# Design review: a minibinder against a Flavobacterium lipoprotein

The starting design was a helical minibinder of 92 residues, set against a lipoprotein from Flavobacterium.

Target sequence: MKKTISIIATILILHSCSNDQEKIITGTLNPNFVSIINFQTASDIEIYKFIERIDSSAVKLNDTELKASSKFYHNLLKHKLIRFPSFNLKLKDNSEILIFIDKNHYRKIEKYDYSGSDTEYKVNIKLRYKEIEKDILLCDSILEMDIKKLK

Starting binder sequence: NNKKIRRELKKALQKVLDRLEKSGADDGGFDVEEVRKAIKRLKEKVENKDSDIDEEKAKKAIKKLRSLLDDPDVDILTIILALKFAMKALAR

The predicted pose of the binder on its target:
Amino acid sequence: MKKTISIIATILILHSCSNDQEKIITGTLNPNFVSIINFQTASDIEIYKFIERIDSSAVKLNDTELKASSKFYHNLLKHKLIRFPSFNLKLKDNSEILIFIDKNHYRKIEKYDYSGSDTEYKVNIKLRYKEIEKDILLCDSILEMDIKKLK
Amino acid sequence: NNKKIRRELKKALQKVLDRLEKSGADDGGFDVEEVRKAIKRLKEKVENKDSDIDEEKAKKAIKKLRSLLDDPDVDILTIILALKFAMKALAR
């Protein structure tokens, strides 16, 4: 029995059960410009103090964006994603999404994910992901990666 | 007119940079040098006539940054987080 037939059958079963849809997206890497805190190296205390400052400011200023940021970081803590690498993809409609990814998969992207990289490289990424929470997307696998060096 | 929006955004970004420099490196909780670099890159994009700018998002960024900068008691971290509005306006 060939693996291709098995893969097709698996995909059909997923589509017929519980209305699950395969979440695959393609976009262009949009390198981060601002690194507010290095979550990979920061202590737990530093991370909690960072979040506490956001929580305090959100209440004090009654600010909708700070309240959304507070909720976002608390959800990252809840799902243990706070220390995961993340990167931004620009989609065809010029919207942008944030993707979380484990360190091992991130190594494929890391070289290009630096401020100003988009003047040197155009990096198109096709990936499979799952939605952990509203606005928290976790990469399951990188399916394709196309790197074009710019002048 | 795109010129006025670019000038106002550049001015707001410069005020963020000025306030960052006054607070110094000892505020803790973020990488000051990386934030300084990011602000300078945003200013360069605003000054580049060939760069695309989303005027509606730029107006939102200017309004947000000004409101925070007008309050001297606002935590600098809050102002730095608001830089995302400027980044969105310049991401086209």

All structures and binding outcomes here were computed, and none was measured. Target residues are always identified as such, and all others belong to the binder.

Binder helix 4 lay against the target's helices, with L77 and L81 meeting a patch formed by target F50, R53 and I54, while I80 reached target I36. Helix 2 and the binder loop carrying F30 and D31 lined the target loop from F33 to I36. Salt bridges joined D27 and D75 to target R53, and K64 to target D63.

## Helix 4 and the target loop around I36

The first mutant carried K84L, replacing a helix 4 lysine that only grazed target E65 and S69. Predicted binding showed a large loss relative to the starting design. The leucine settled against target V34 and I36. Added hydrophobic contact usually helps, so the contacts did not readily explain the loss, though the leucine may have crowded this target loop.

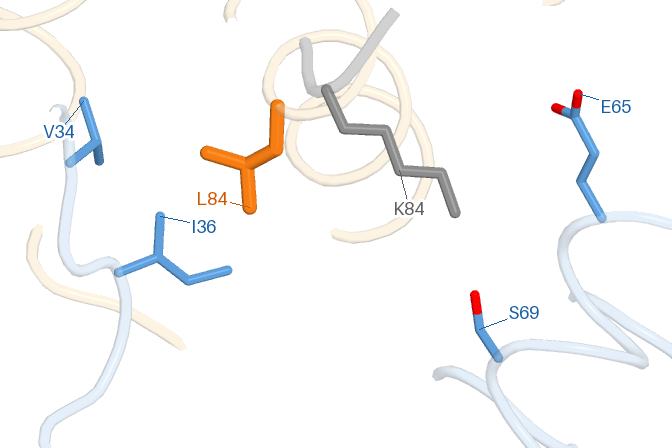
K84L is shown with the old side chain in gray, the new one in orange, and target V34, I36, E65 and S69 in blue. Each close-up shows one of several predicted models, with close polar atoms joined by dashes; a bond that most other predictions lack is treated as absent in the text.

F30M, E34G and D75S came together. F30 had rested on target I36, E34 in helix 2 had brushed target F33 and S35, and loop residue D75 had paired with target R53. Following these substitutions, the modelled complex showed severely impaired binding. The binder could not be placed reliably. Loss of aromatic packing, a helix loosened by glycine or the missing charge could each have been responsible.

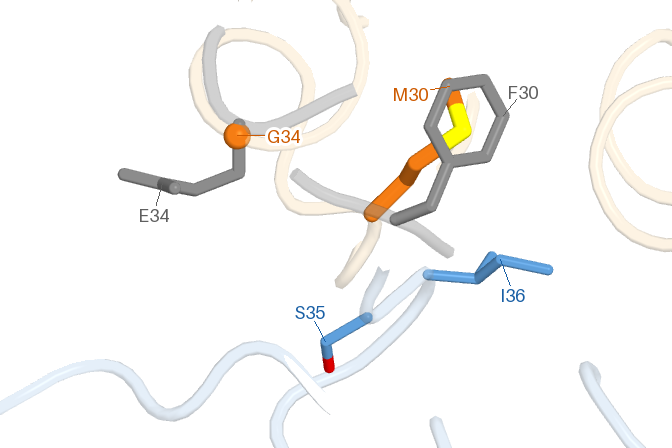
F30M and E34G are shown beside target S35 and I36.

The next mutant combined V35N, R41N and F85E. In helix 2, V35 had no regular partner and R41 lay against target S115, while F85 in helix 4 lay against target E65. The change was predicted to hurt binding. N35 hydrogen-bonded to the backbone of target S35, N41 kept the contact with target S115, and new contacts appeared elsewhere. However, E85 put a negative charge beside target E65, a plausible penalty that was not tested alone.

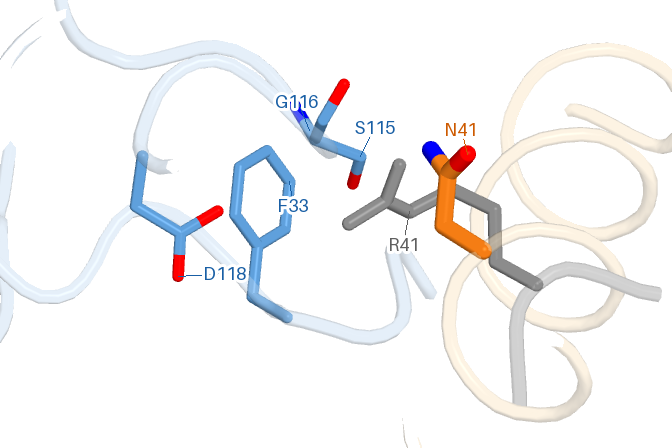
R41N is shown with target F33, S115, G116 and D118.

F85H exchanged the phenyl ring on target E65 for a smaller, more polar one. With the running best as the baseline, it kept predicted affinity about level. The histidine only skimmed target E65 and S69, suggesting that the original packing had contributed little. The starting design remained the running best.

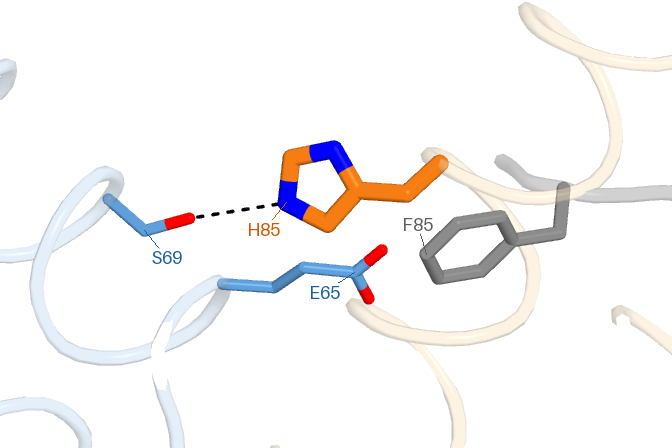
F85H is shown next to target E65 and S69.

D31V altered the loop residue whose backbone hydrogen-bonded to that of target I36. Computed binding came out far below the running best. The binder shifted, V31 met target F50, and F30 picked up target I37, F39 and A42. The backbone bond disappeared, along with the K64 salt bridge and the contacts of T78 with target S57 and L66. A branched hydrophobic side chain probably favored a different placement of the loop, with effects across the interface.

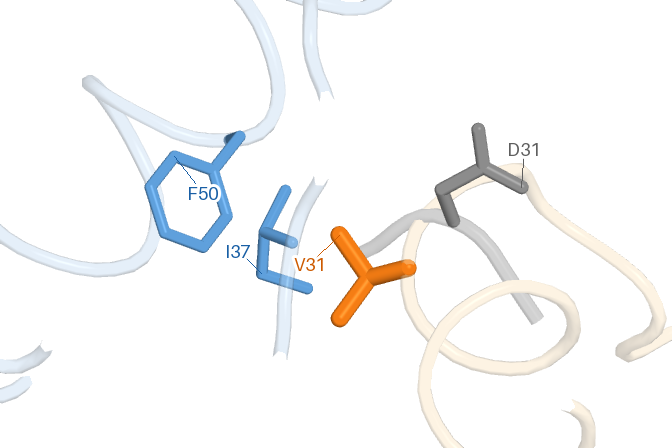
D31V is shown with target I37 and F50, the old binder overlaid on the new pose.

## The target's helical face and its edges

K64G removed the helix 3 lysine that paired with target D63. Following this substitution, predicted binding was greatly impaired, and no dependable pose emerged. The salt bridge may have been an anchor, but glycine also destabilizes helices, and this mutant could not separate the two effects.

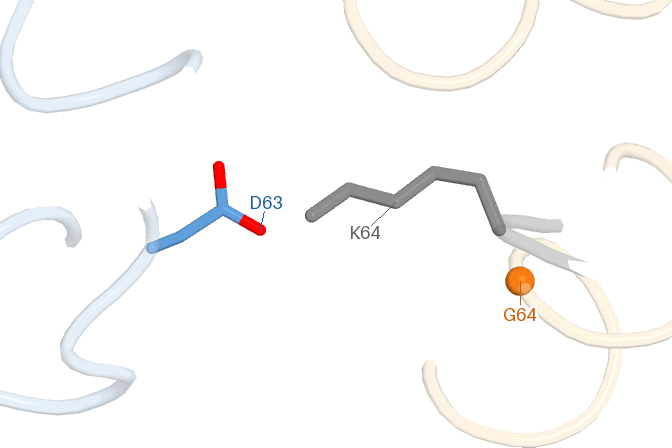
K64G is shown opposite target D63.

D31T, L77F and T78I were tried together. D31 had made the backbone bond to target I36, L77 had lain on target F50 and R53, and T78 had hydrogen-bonded to target S57 while touching target L66. The combination hurt modelled binding. F77 kept the same partners and I78 kept only packing contacts, while T31 had no lasting contact. The lost hydrogen bonds were a likely cause. Like valine, threonine branches close to the backbone, which may have suited position 31 poorly.

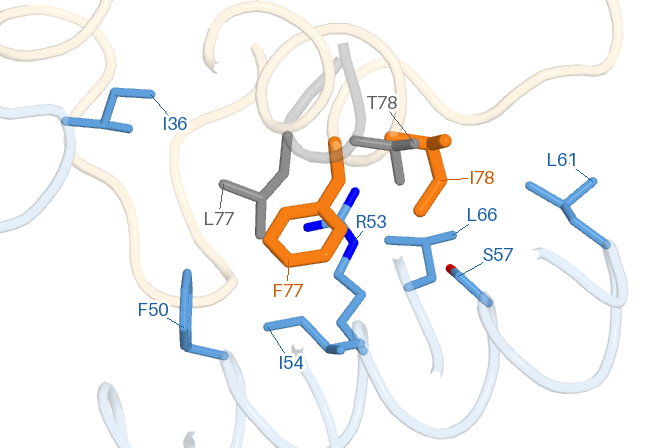
T78I and L77F are shown among target F50, R53, I54, S57, L61 and L66.

K84D reversed the charge of the lysine that grazed target E65 and S69. Against the running best, it lowered predicted affinity. In a shifted pose, D84 hydrogen-bonded to target Y73 and to the backbone of target I36 and I37. Both leucine and aspartate had now engaged this target loop and fared worse, so drawing position 84 into it may have disturbed the surrounding fit.

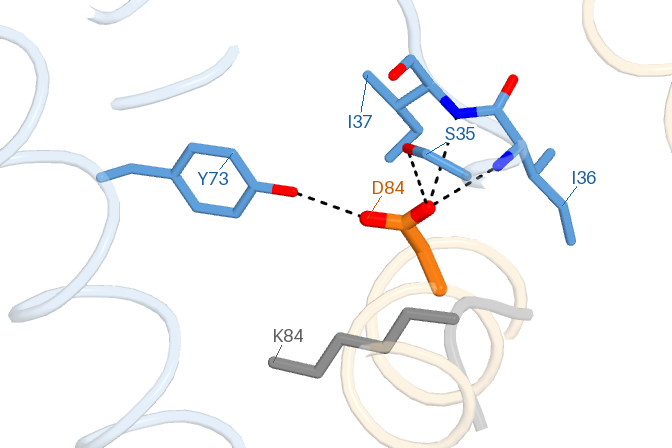
K84D is shown with target S35, I36, I37 and Y73, the old binder overlaid on the new pose.

F85P put proline in place of the helix 4 ring that leaned on target E65. The computed result for binding was rough parity with the running best. P85 had no persistent target contact, again suggesting that this position supplied little. The substitution was not kept.

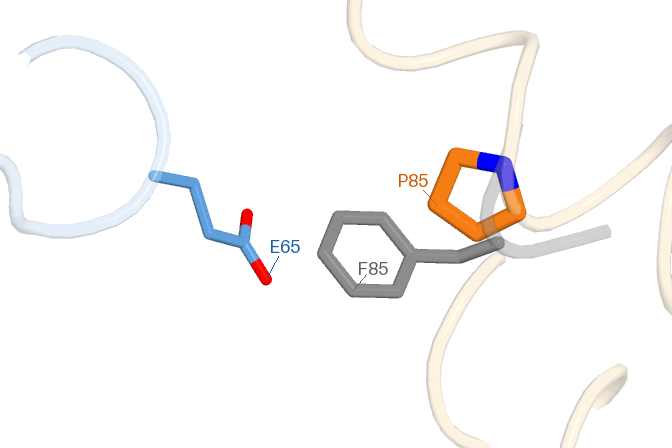
F85P is shown near target E65.

## Around target R53

L77A shortened the leucine lying on target F50 and R53. Following this substitution, the modelled complex showed essentially unchanged binding, and the starting design stayed in place. Alanine still reached both partners. Nearby, D26 took over the salt bridge to target R53 as D27 turned to target K49, and A38 met target I36. These adjustments may have offset the smaller side chain.

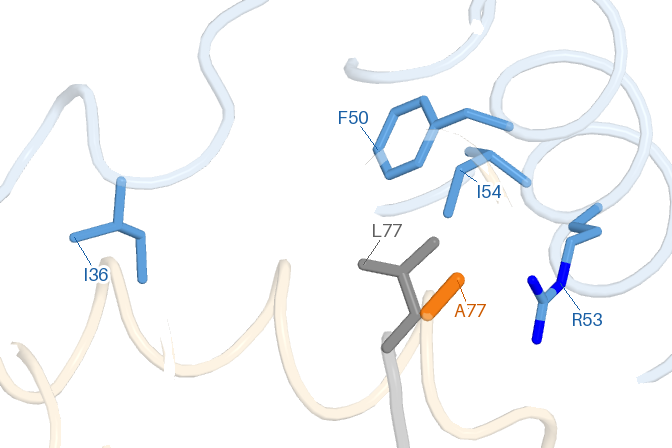
L77A is shown with target I36, F50, R53 and I54.

D27G removed a loop aspartate that formed a salt bridge with target R53. The change helped predicted binding, and this mutant became the running best. G27 hardly touched target K49 and R53, but the backbones of G29 and D73 gained hydrogen bonds to target E46 and K60, respectively. L42 reached target V34, while M87 left target F33. Glycine's flexibility probably let the loop settle in a way that outweighed the lost salt bridge.

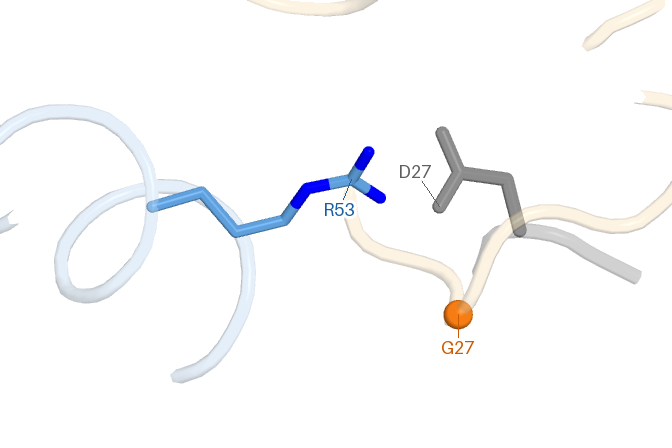
D27G is shown beside target R53, the old binder overlaid on the new pose.

On that background came G27D, G28L and A89I. G27 had skimmed target K49 and R53, the G28 backbone had bonded to target R53, and A89 in helix 4 had no stable partner. Relative to the running best, the set sharply lowered expected affinity. L28 kept its backbone bond, but the pose moved, separating G29 from target E46 and L81 from target F50. D27 only brushed target R53, as I89 did target F33 and V34. Replacing both glycines may have stiffened the loop, although A89I could have contributed.

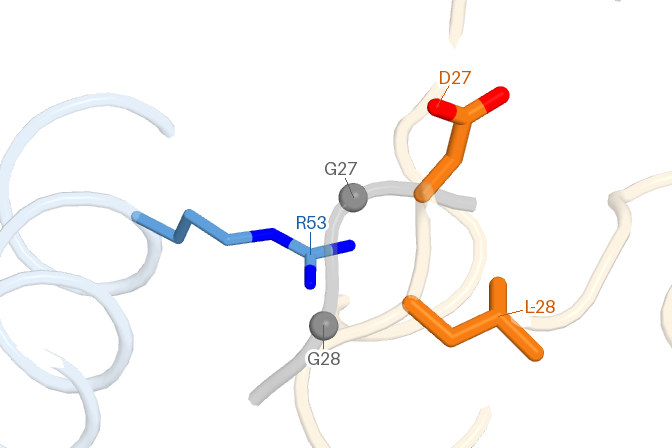
G28L and G27D are shown beside target R53, the old binder overlaid on the new pose.

## The hydrophobic contacts and the rim

I80Y introduced a large aromatic residue where helix 4 pressed on target I36. Binding was predicted to suffer a large loss relative to the running best. No trustworthy pose was found, so the reason was uncertain, but tyrosine was probably too bulky for the space.

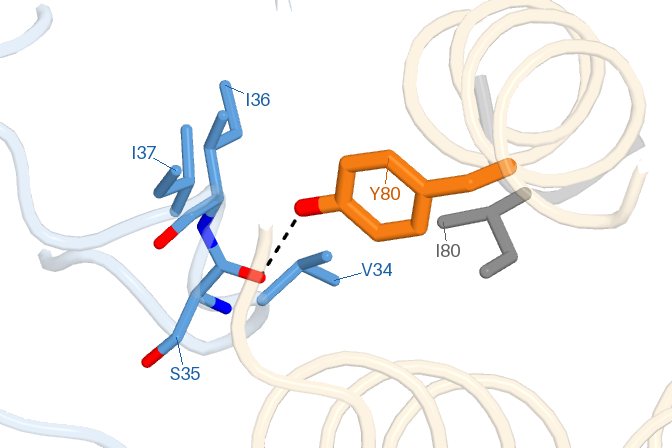
I80Y is shown against target V34, S35, I36 and I37.

V74R replaced the loop valine that sat on target L61. Following this substitution, computed binding was impaired. Arginine still touched target L61, but D73 lost its backbone bond to target K60, and L42 left target F33. A long cationic side chain near that target lysine may have unsettled the binder loop.

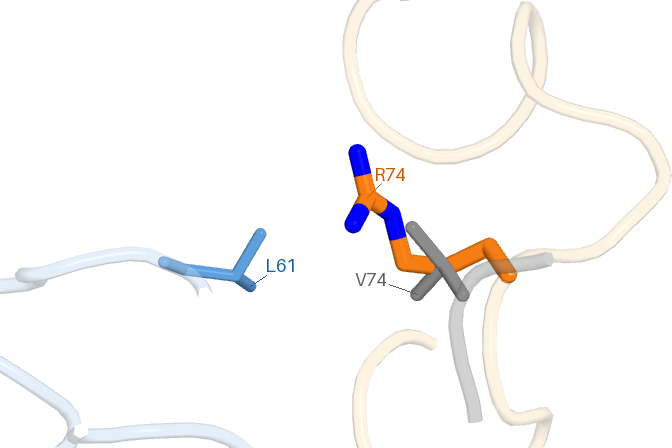
V74R is shown with target L61.

Another mutant joined D26N, R41S and I80N. Loop residue D26 had lightly touched target R53, R41 had lain on target F33 and S115, and I80 on target I36. The change badly hurt predicted binding and left the pose unresolved. Together with I80Y, this suggested that position 80 needed a medium-sized aliphatic residue, although the other two substitutions could have shared the blame.

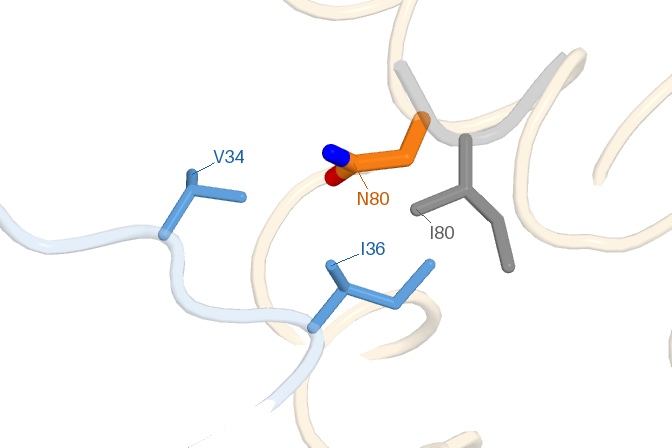
I80N is shown with target V34 and I36.

A38S added a hydroxyl to the helix 2 alanine resting on target V34. Compared with the running best, it raised predicted affinity and was carried forward. Serine retained the packing and hydrogen-bonded to the backbone of target S35. E34 also bonded to target S35 and L83 reached target V34, while L42 withdrew from target F33 and V34. Serine was apparently small enough to fit while satisfying a polar backbone group.

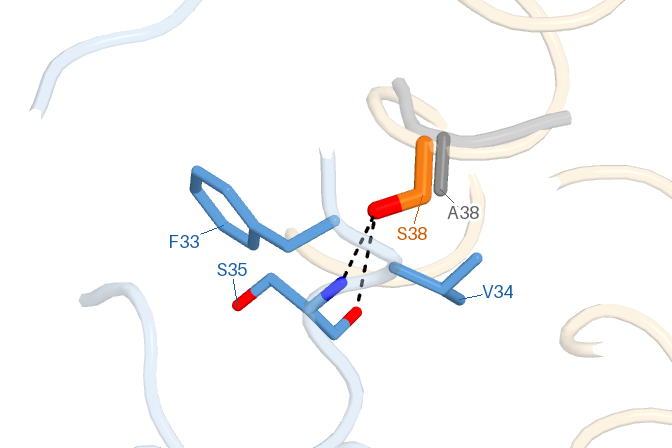
A38S is shown with target F33, V34 and S35.

K64R, K84V and A91N were then combined. In the running best, K64 paired with target D63, K84 hydrogen-bonded to target S69, and A91, near the binder's C-terminus, grazed target K90 and E96. Modelled binding showed a gain, and all three substitutions were kept. R64 preserved the salt bridge and also lay against target E65, while N91 made a backbone hydrogen bond to target K90. V84 only brushed target V34, engaging that loop less than leucine or aspartate had. No single substitution could be given the credit.

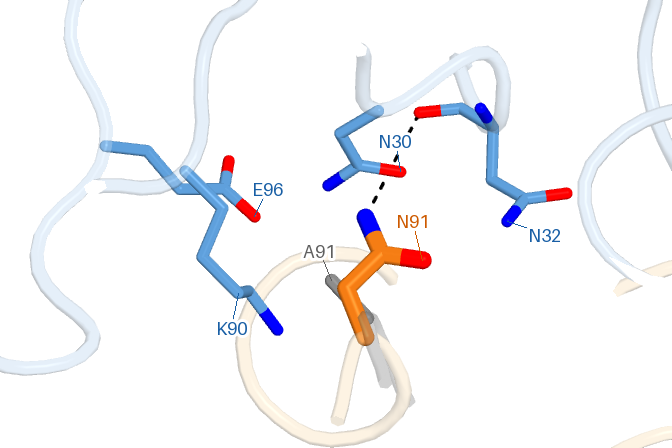
A91N is shown with target N30, N32, K90 and E96.

## The whole interface

The best design overall carried D27G, A38S, K64R, K84V and A91N, and was predicted to bind far better than the start, with a confidently modelled interface.

Final binder sequence: NNKKIRRELKKALQKVLDRLEKSGADGGGFDVEEVRKSIKRLKEKVENKDSDIDEEKAKKAIKRLRSLLDDPDVDILTIILALVFAMKALNR

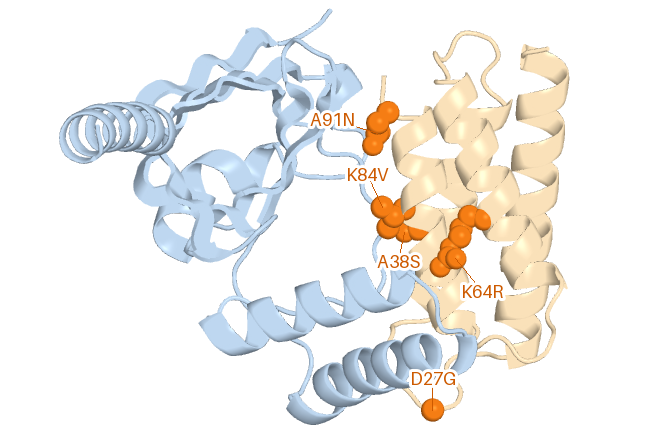
The final complex is shown with the target in pale blue, the binder in pale orange, and the side chains that differ from the start as orange spheres.

Along the target loop around I36, the predictions favored close hydrophobic packing supported by hydrogen bonds to the backbone. That meant isoleucine at binder position 80, a small hydroxyl at 38, and F30 and D31 left in place. Near target E46 and R53, they favored a flexible, glycine-rich binder loop at 27 to 29 that bonded through its backbone.

On the target's helical face, the favored design kept a long positive side chain at 64 for target D63 and a compact hydrophobic one at 74 for target L61. It also retained D75, T78 and L81, whose individual contributions were not isolated. Position 77 tolerated alanine, and 85 tolerated histidine or proline.

The predictions argued against a bulky ring at 80, valine at 31, glycine at 64, arginine at 74, and leucine or aspartate at 84. On the weaker evidence of combined substitutions, they also disfavored threonine at 31, asparagine at 80, an acid at 85 beside target E65, and replacing the glycines at 27 and 28.